# Mutations in a minibinder against an AraC effector-binding domain

The target was an AraC effector-binding domain-containing protein.

Target sequence: MTVEPTSAGPRVEIRSEQPCVAISVTTTPSEWGGVGTLVIEALEWLAARGLTPAGAPFLRHRLVGDGGRPFRLEIGWPVEAPVEGAGRVVAGVIPAGRYAVLVHAGHPDRLPESCKALELWGADRGLEWDVHRDGAEEVWGGRFEFYLTDPAERPDPEEWLTEIAYRVRDEPAG

Starting binder sequence: GLSPMMELLLEAAEAAGIDPDDLEGMSFAEIFQALVETGDAEDIFDFLEESSDDDEVVWQFARMLWHYFARKHLRKSRRRRR

All structures and binding effects described here were computed, not measured.

## Trial 1: A70Y/L74V

A70Y/L74V, in binder helix 4, was predicted to be damaging relative to the starting design. It added an aromatic ring at one position and shortened an aliphatic side chain at the other. Neither design could be placed reliably on the target, so contacts offered no explanation, and the pair was dropped.

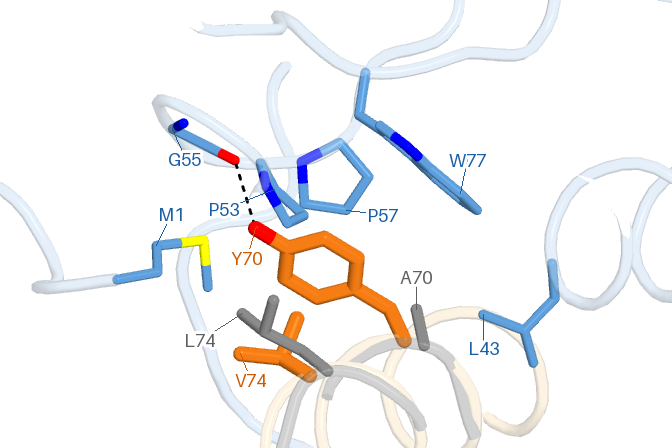
A70Y/L74V near target L43, P53, P57 and W77, with the old binder laid onto the new pose, old side chains in gray, new ones in orange and target residues in blue. Here and below, any dashes link polar atoms that lie close in one sampled model; a bond that most other predictions lack is treated as absent in the text.

## Trial 2: H67R

H67R was inferior to the starting design by the score. With a long, positively charged side chain in helix 4, the binder's placement remained uncertain. Histidine was retained.

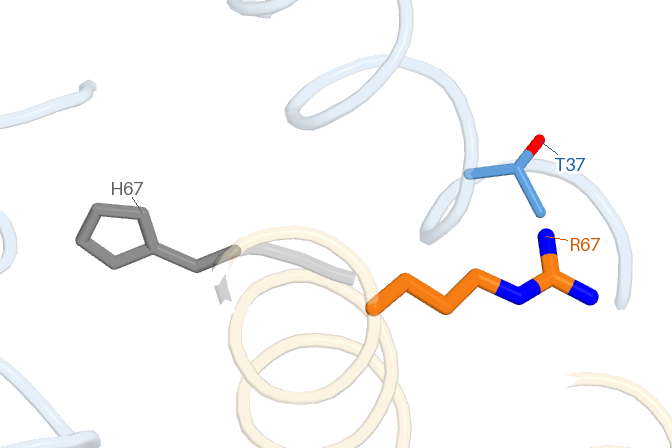
H67R and target T37, with the old binder overlaid on the new pose.

## Trial 3: F32L/Q33V/L48M/E49L

Predicted affinity was lower with F32L/Q33V/L48M/E49L. The first two mutations lay in helix 2 and the others in helix 3, with a polar residue turning hydrophobic in each helix. No dependable binding geometry emerged to show which mattered, and all were discarded.

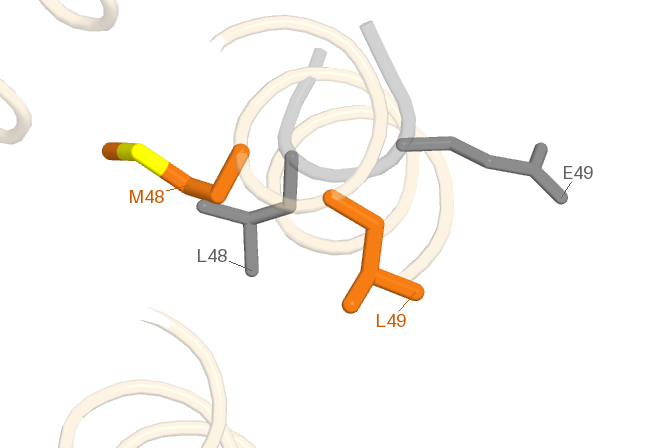
L48M/E49L, with the old binder overlaid on the new pose and no target residue near enough to draw.

## Trial 4: F28Y/W59V

F28Y/W59V was predicted to weaken binding. It added a hydroxyl in helix 2 and removed a large aromatic side chain from helix 4. The complex was again too uncertain to interpret, and the starting design remained the running best.

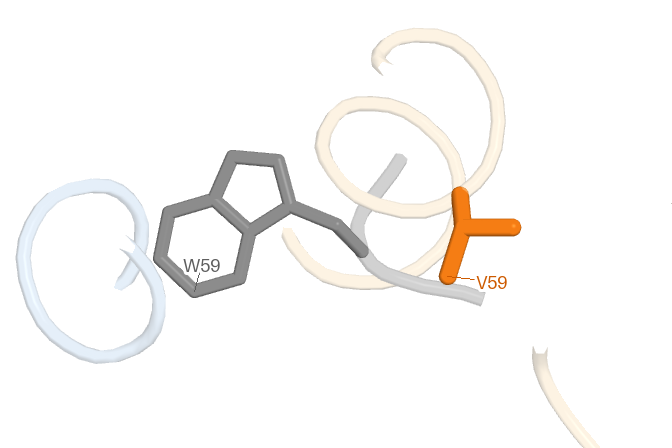
W59V, with the old binder superposed on the new pose and no target residue within drawing range.

## Trial 5: H67Q

H67Q was predicted to strengthen binding greatly and became the running best. The binder now took a well-defined position, with Q67 of helix 4 nestled against target Y147, P151 and W160. Since neither histidine nor arginine had given such a pose, the site may favor a neutral, flexible amide, slimmer than the histidine ring and shorter than arginine.

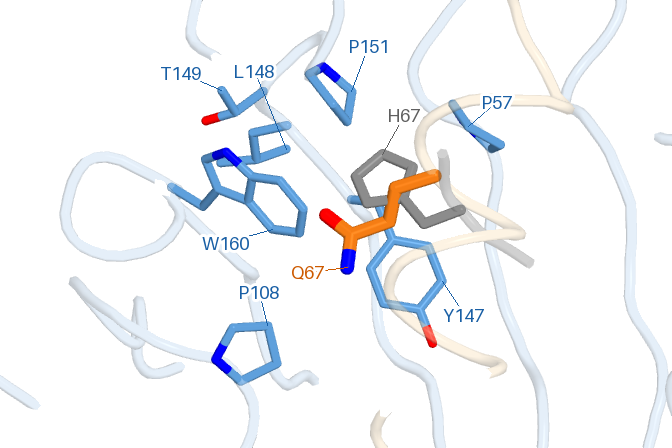
H67Q among target Y147, T149, P151 and W160.

## Trial 6: E56R

E56R was predicted to be severely damaging and was rejected. Binder E56, in helix 4, had only grazed target P112, yet with arginine the defined pose was lost. So slight a contact did not explain the result, although the charge reversal may have disturbed local electrostatics or the helix itself.

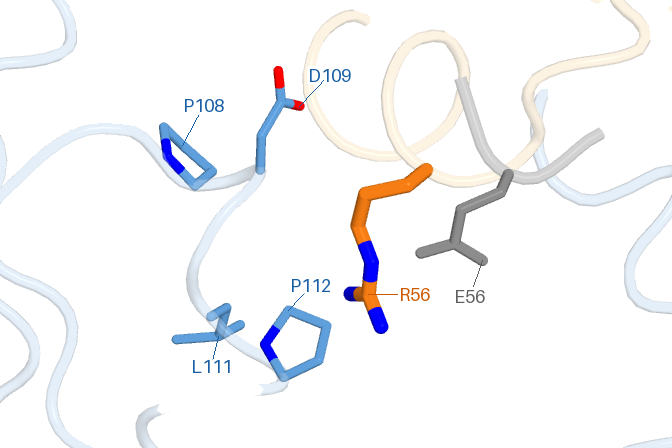
E56R beside target P108, D109, L111 and P112.

## Trial 7: Q60T

Predicted affinity was higher with Q60T, which joined H67Q in the running best. Glutamine at this helix 4 position had rested against target D109, and threonine kept that contact while adding target P108. Its compact, branched side chain may have fitted more closely against the proline ring.

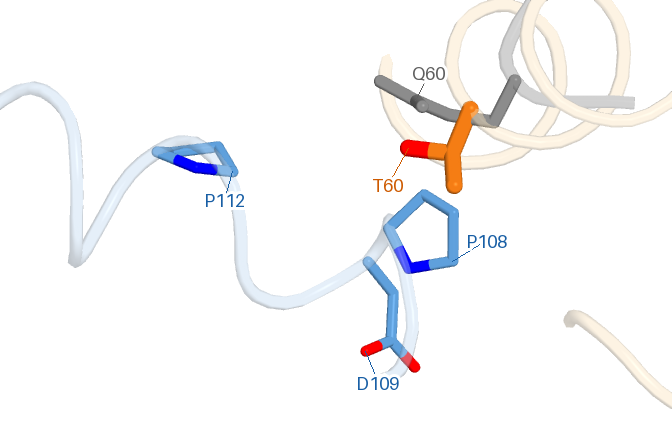
Q60T next to target P108, D109 and P112.

## Trial 8: D46E

D46E was predicted to be tolerated, with no clear gain, and was not kept. Neither acid at this helix 3 position held a consistent target contact. Elsewhere, binder A41, D55 and H73 came to lie against target I40, P29 and E44, respectively, without evident benefit.

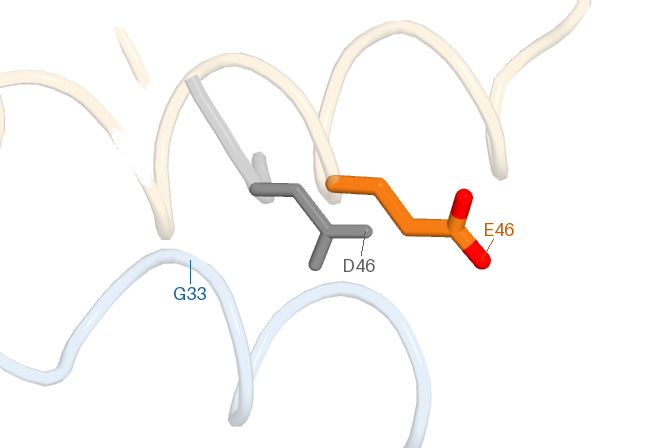
D46E near target G33.

## Trial 9: Y68L

Y68L was far inferior to the running best by the score, so tyrosine stayed. Binder Y68, in helix 4, had lain against target P151 and A152, whereas leucine scarcely reached P151. Binder Q67 also lost its contact with that proline, and a new one between binder R63 and target Y147 did not compensate. The broad ring probably both covered this target loop and helped seat its neighbor.

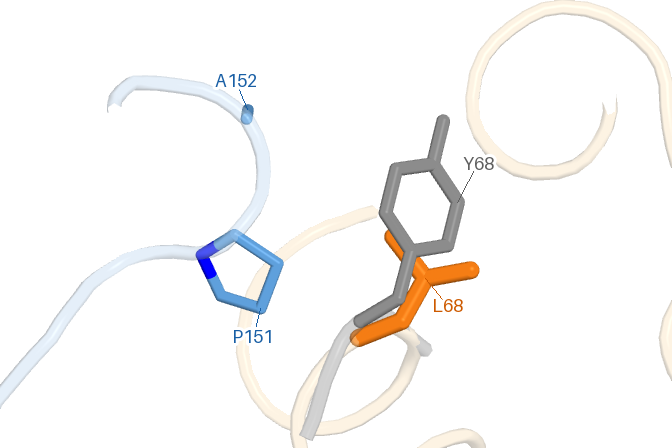
Y68L with target P151 and A152.

## Trial 10: D46Q/R75Q

D46Q/R75Q left predicted affinity about the same and was not carried forward. Binder Q46 brushed target T37, while the mutation in the loop after helix 4 removed the salt bridge from binder R75 to target D150. That bridge may have contributed little, as is common for solvent-exposed charge pairs, or the two mutations may have offset each other.

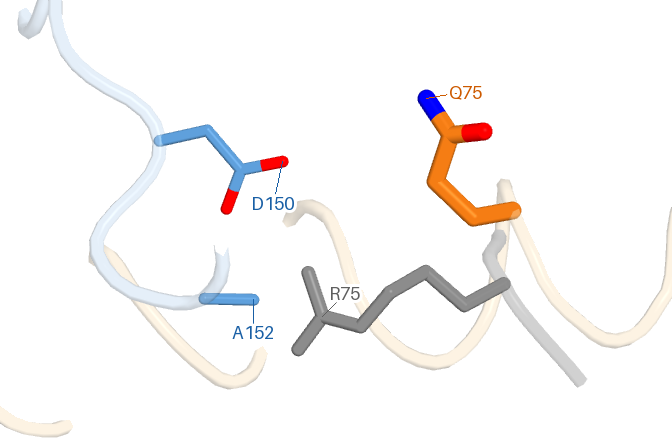
R75Q near target D150 and A152.

## Trial 11: M5H

M5H, in helix 1, was predicted to be harmless but no improvement. Methionine had made only glancing contact with target H107. Histidine settled against target D109, and binder R63 gained contact with target L111. These additions apparently counted for little, and the running best was unchanged.

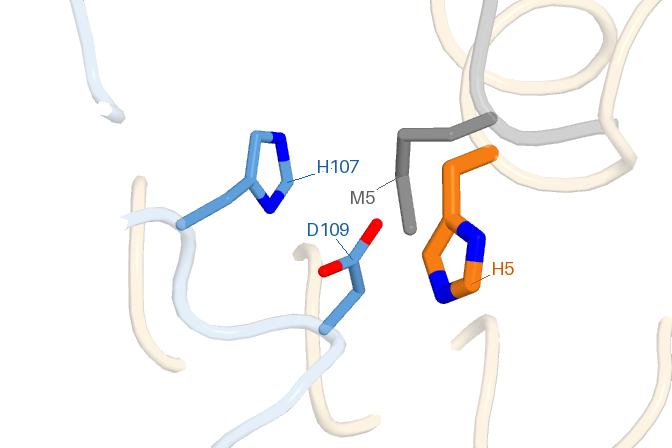
M5H beside target H107 and D109.

## Trial 12: L74M

By the score, L74M was level with the running best, and it was not adopted. Leucine at the end of helix 4 had leaned on target P53, while methionine reached both P53 and W77. Either hydrophobic side chain seemed adequate here.

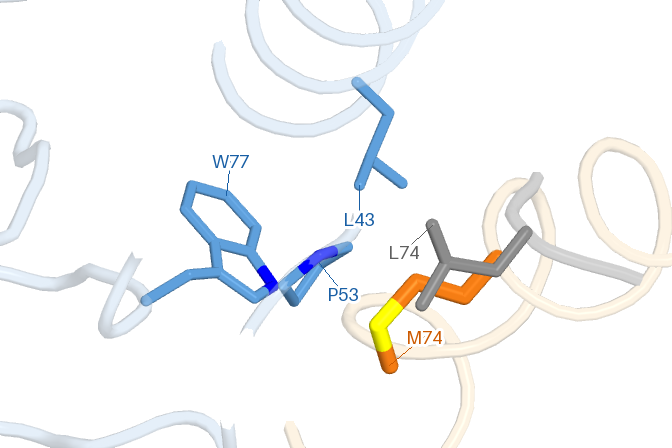
L74M with target L43, P53 and W77.

## Trial 13: F45L

F45L was predicted to be harmful, and phenylalanine was retained. Both side chains, projecting from helix 3, met target G36, so the contacts alone did not explain the difference. Glycine leaves the backbone accessible, and a flat ring may have covered that surface better than a branched leucine.

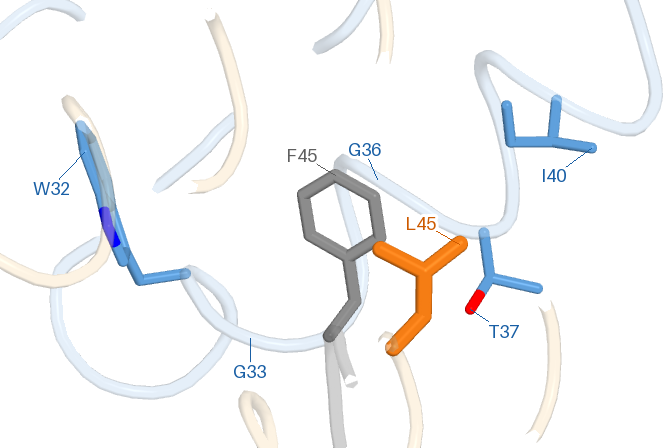
F45L near target W32, G36, T37 and I40.

## Trial 14: R71N/R75M

R71N/R75M lowered predicted affinity and was discarded. In helix 4, binder N71 preserved arginine's contacts with target P57 and D150 and its hydrogen bonds to the backbone of target Y147 and T149, while also touching P151. Binder M75 lay against target D150 but could not form a salt bridge. Elsewhere, binder D55 and F69 gained contacts with target P29 and I40, respectively.

Because an earlier pair containing R75Q had been tolerated, the lost bridge alone was an unconvincing cause. Removing both positive charges beside target D150 may have mattered more, but neither mutation was tested alone.

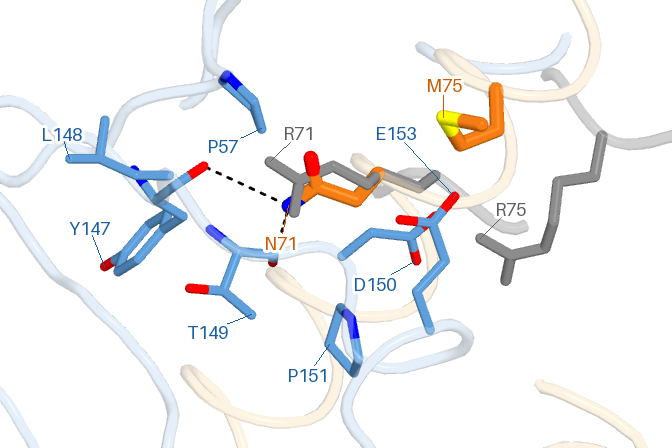
R71N/R75M around target P57, Y147, T149, D150 and P151.

## Trial 15: V58K/S77R

V58K/S77R was predicted to be advantageous, and both mutations entered the running best. Binder V58, in helix 4, had no lasting target contact, but lysine reached target W32. Binder L48 and E49 also closed onto that tryptophan, and binder D55 met target P29. In the binder's tail, S77 had skimmed target A47, whereas R77 found no regular partner.

Lysine's long, cationic side chain suits an aromatic surface, so better enclosure of target W32 was a plausible explanation. The two mutations' contributions were not separated.

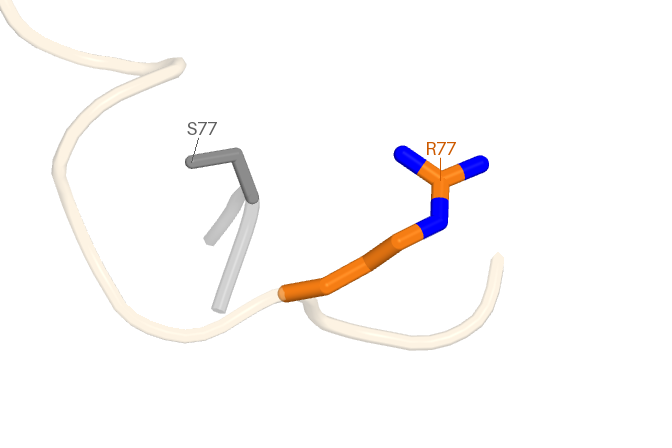
S77R, with the old binder laid onto the new pose and no target residue close enough to show.

## Trial 16: M5L/E49D/R71Y/L74R

M5L/E49D/R71Y/L74R was predicted to be helpful and became the running best. In helix 3, binder E49 had touched target W32 and G33 and hydrogen-bonded to the G34 backbone. The shorter D49 instead touched target E31 and bonded to the backbone of W32 and G33. New hydrogen bonds also linked binder E42 to target T37, binder D46 to the target G34 backbone, and binder K58 to the target S30 backbone.

Binder Y71 kept the contacts with target P57 and D150 and the bond to the Y147 backbone, but met T149 through packing in place of a hydrogen bond. Binder R74 gave up target P53 and only grazed E153, while binder L5 lightly touched target H107 and D109. Binder F32, K58 and W59 lost contact with target W160, W32 and T27, respectively.

Richer hydrogen bonding around the target's S30–G34 loop may have outweighed these losses, though no single mutation could be credited.

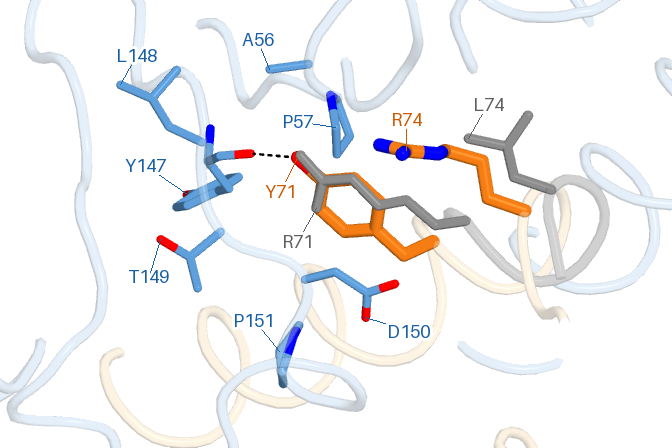
R71Y/L74R near target P57, Y147, T149 and D150.

## Trial 17: F45L/D49N/K58R/R74V

F45L/D49N/K58R/R74V was predicted to weaken binding and was rejected. Binder L45 kept target G36 but lost V35, and binder N49 bonded to the backbone of target W32 but no longer G33. Binder R58 lost the bond to target S30 and merely brushed P29 and W32, while binder V74 hardly reached target P53.

Binder E42, L48 and D55 also lost their interactions with target T37, W32 and S30, respectively. New contacts from binder Y71 to target P151 and from binder H73 to target L43 and A47 did not make up the difference. A looser hold around the target's S30–G34 loop was a likely cause, and F45L had already been unfavorable alone.

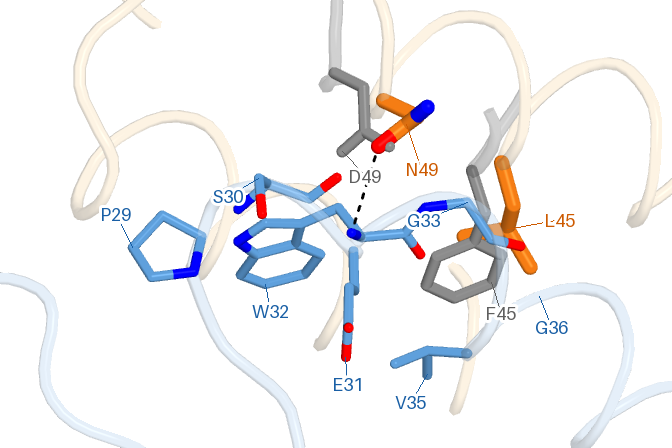
F45L/D49N beside target E31, W32, G33, V35 and G36.

## Final design: M5L/E49D/V58K/Q60T/H67Q/R71Y/L74R/S77R

The overall best was the design from trial 16, which also carried the mutations from trials 5, 7 and 15. It was far superior to the start by the score, and its interface was modelled with confidence.

Final binder sequence: GLSPLMELLLEAAEAAGIDPDDLEGMSFAEIFQALVETGDAEDIFDFLDESSDDDEVKWTFARMLWQYFAYKHRRKRRRRRR

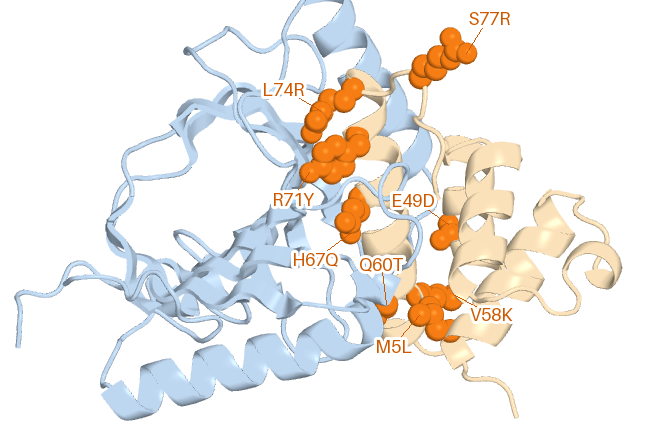
The final complex, with the target in pale blue, the binder in pale orange and side chains that differ from the start as orange spheres.

## What the predictions favored

Binder helix 4 carried most of the interface. Single mutations supported a neutral amide at position 67 against target Y147, P151 and W160, an aromatic ring at 68 over target P151, and a compact threonine at 60 beside target P108. In the final model, binder W59 lay against target W32, L59, F71 and L73, and binder W66 against a patch including target V39, I75 and W77. Binder R63 formed a salt bridge with target E145. These last three binder positions were never tested individually.

Around the target's S30–G36 stretch, the predictions favored phenylalanine at binder position 45 and, on evidence from combined mutations, aspartate at 49 and lysine at 58 as backbone hydrogen-bond partners. Binder positions 5, 46 and 74 were more permissive.

The predictions argued against histidine or arginine at binder position 67, arginine at 56, and leucine at 45 or 68. More tentatively, they disfavored removing both positive charges beside target D150.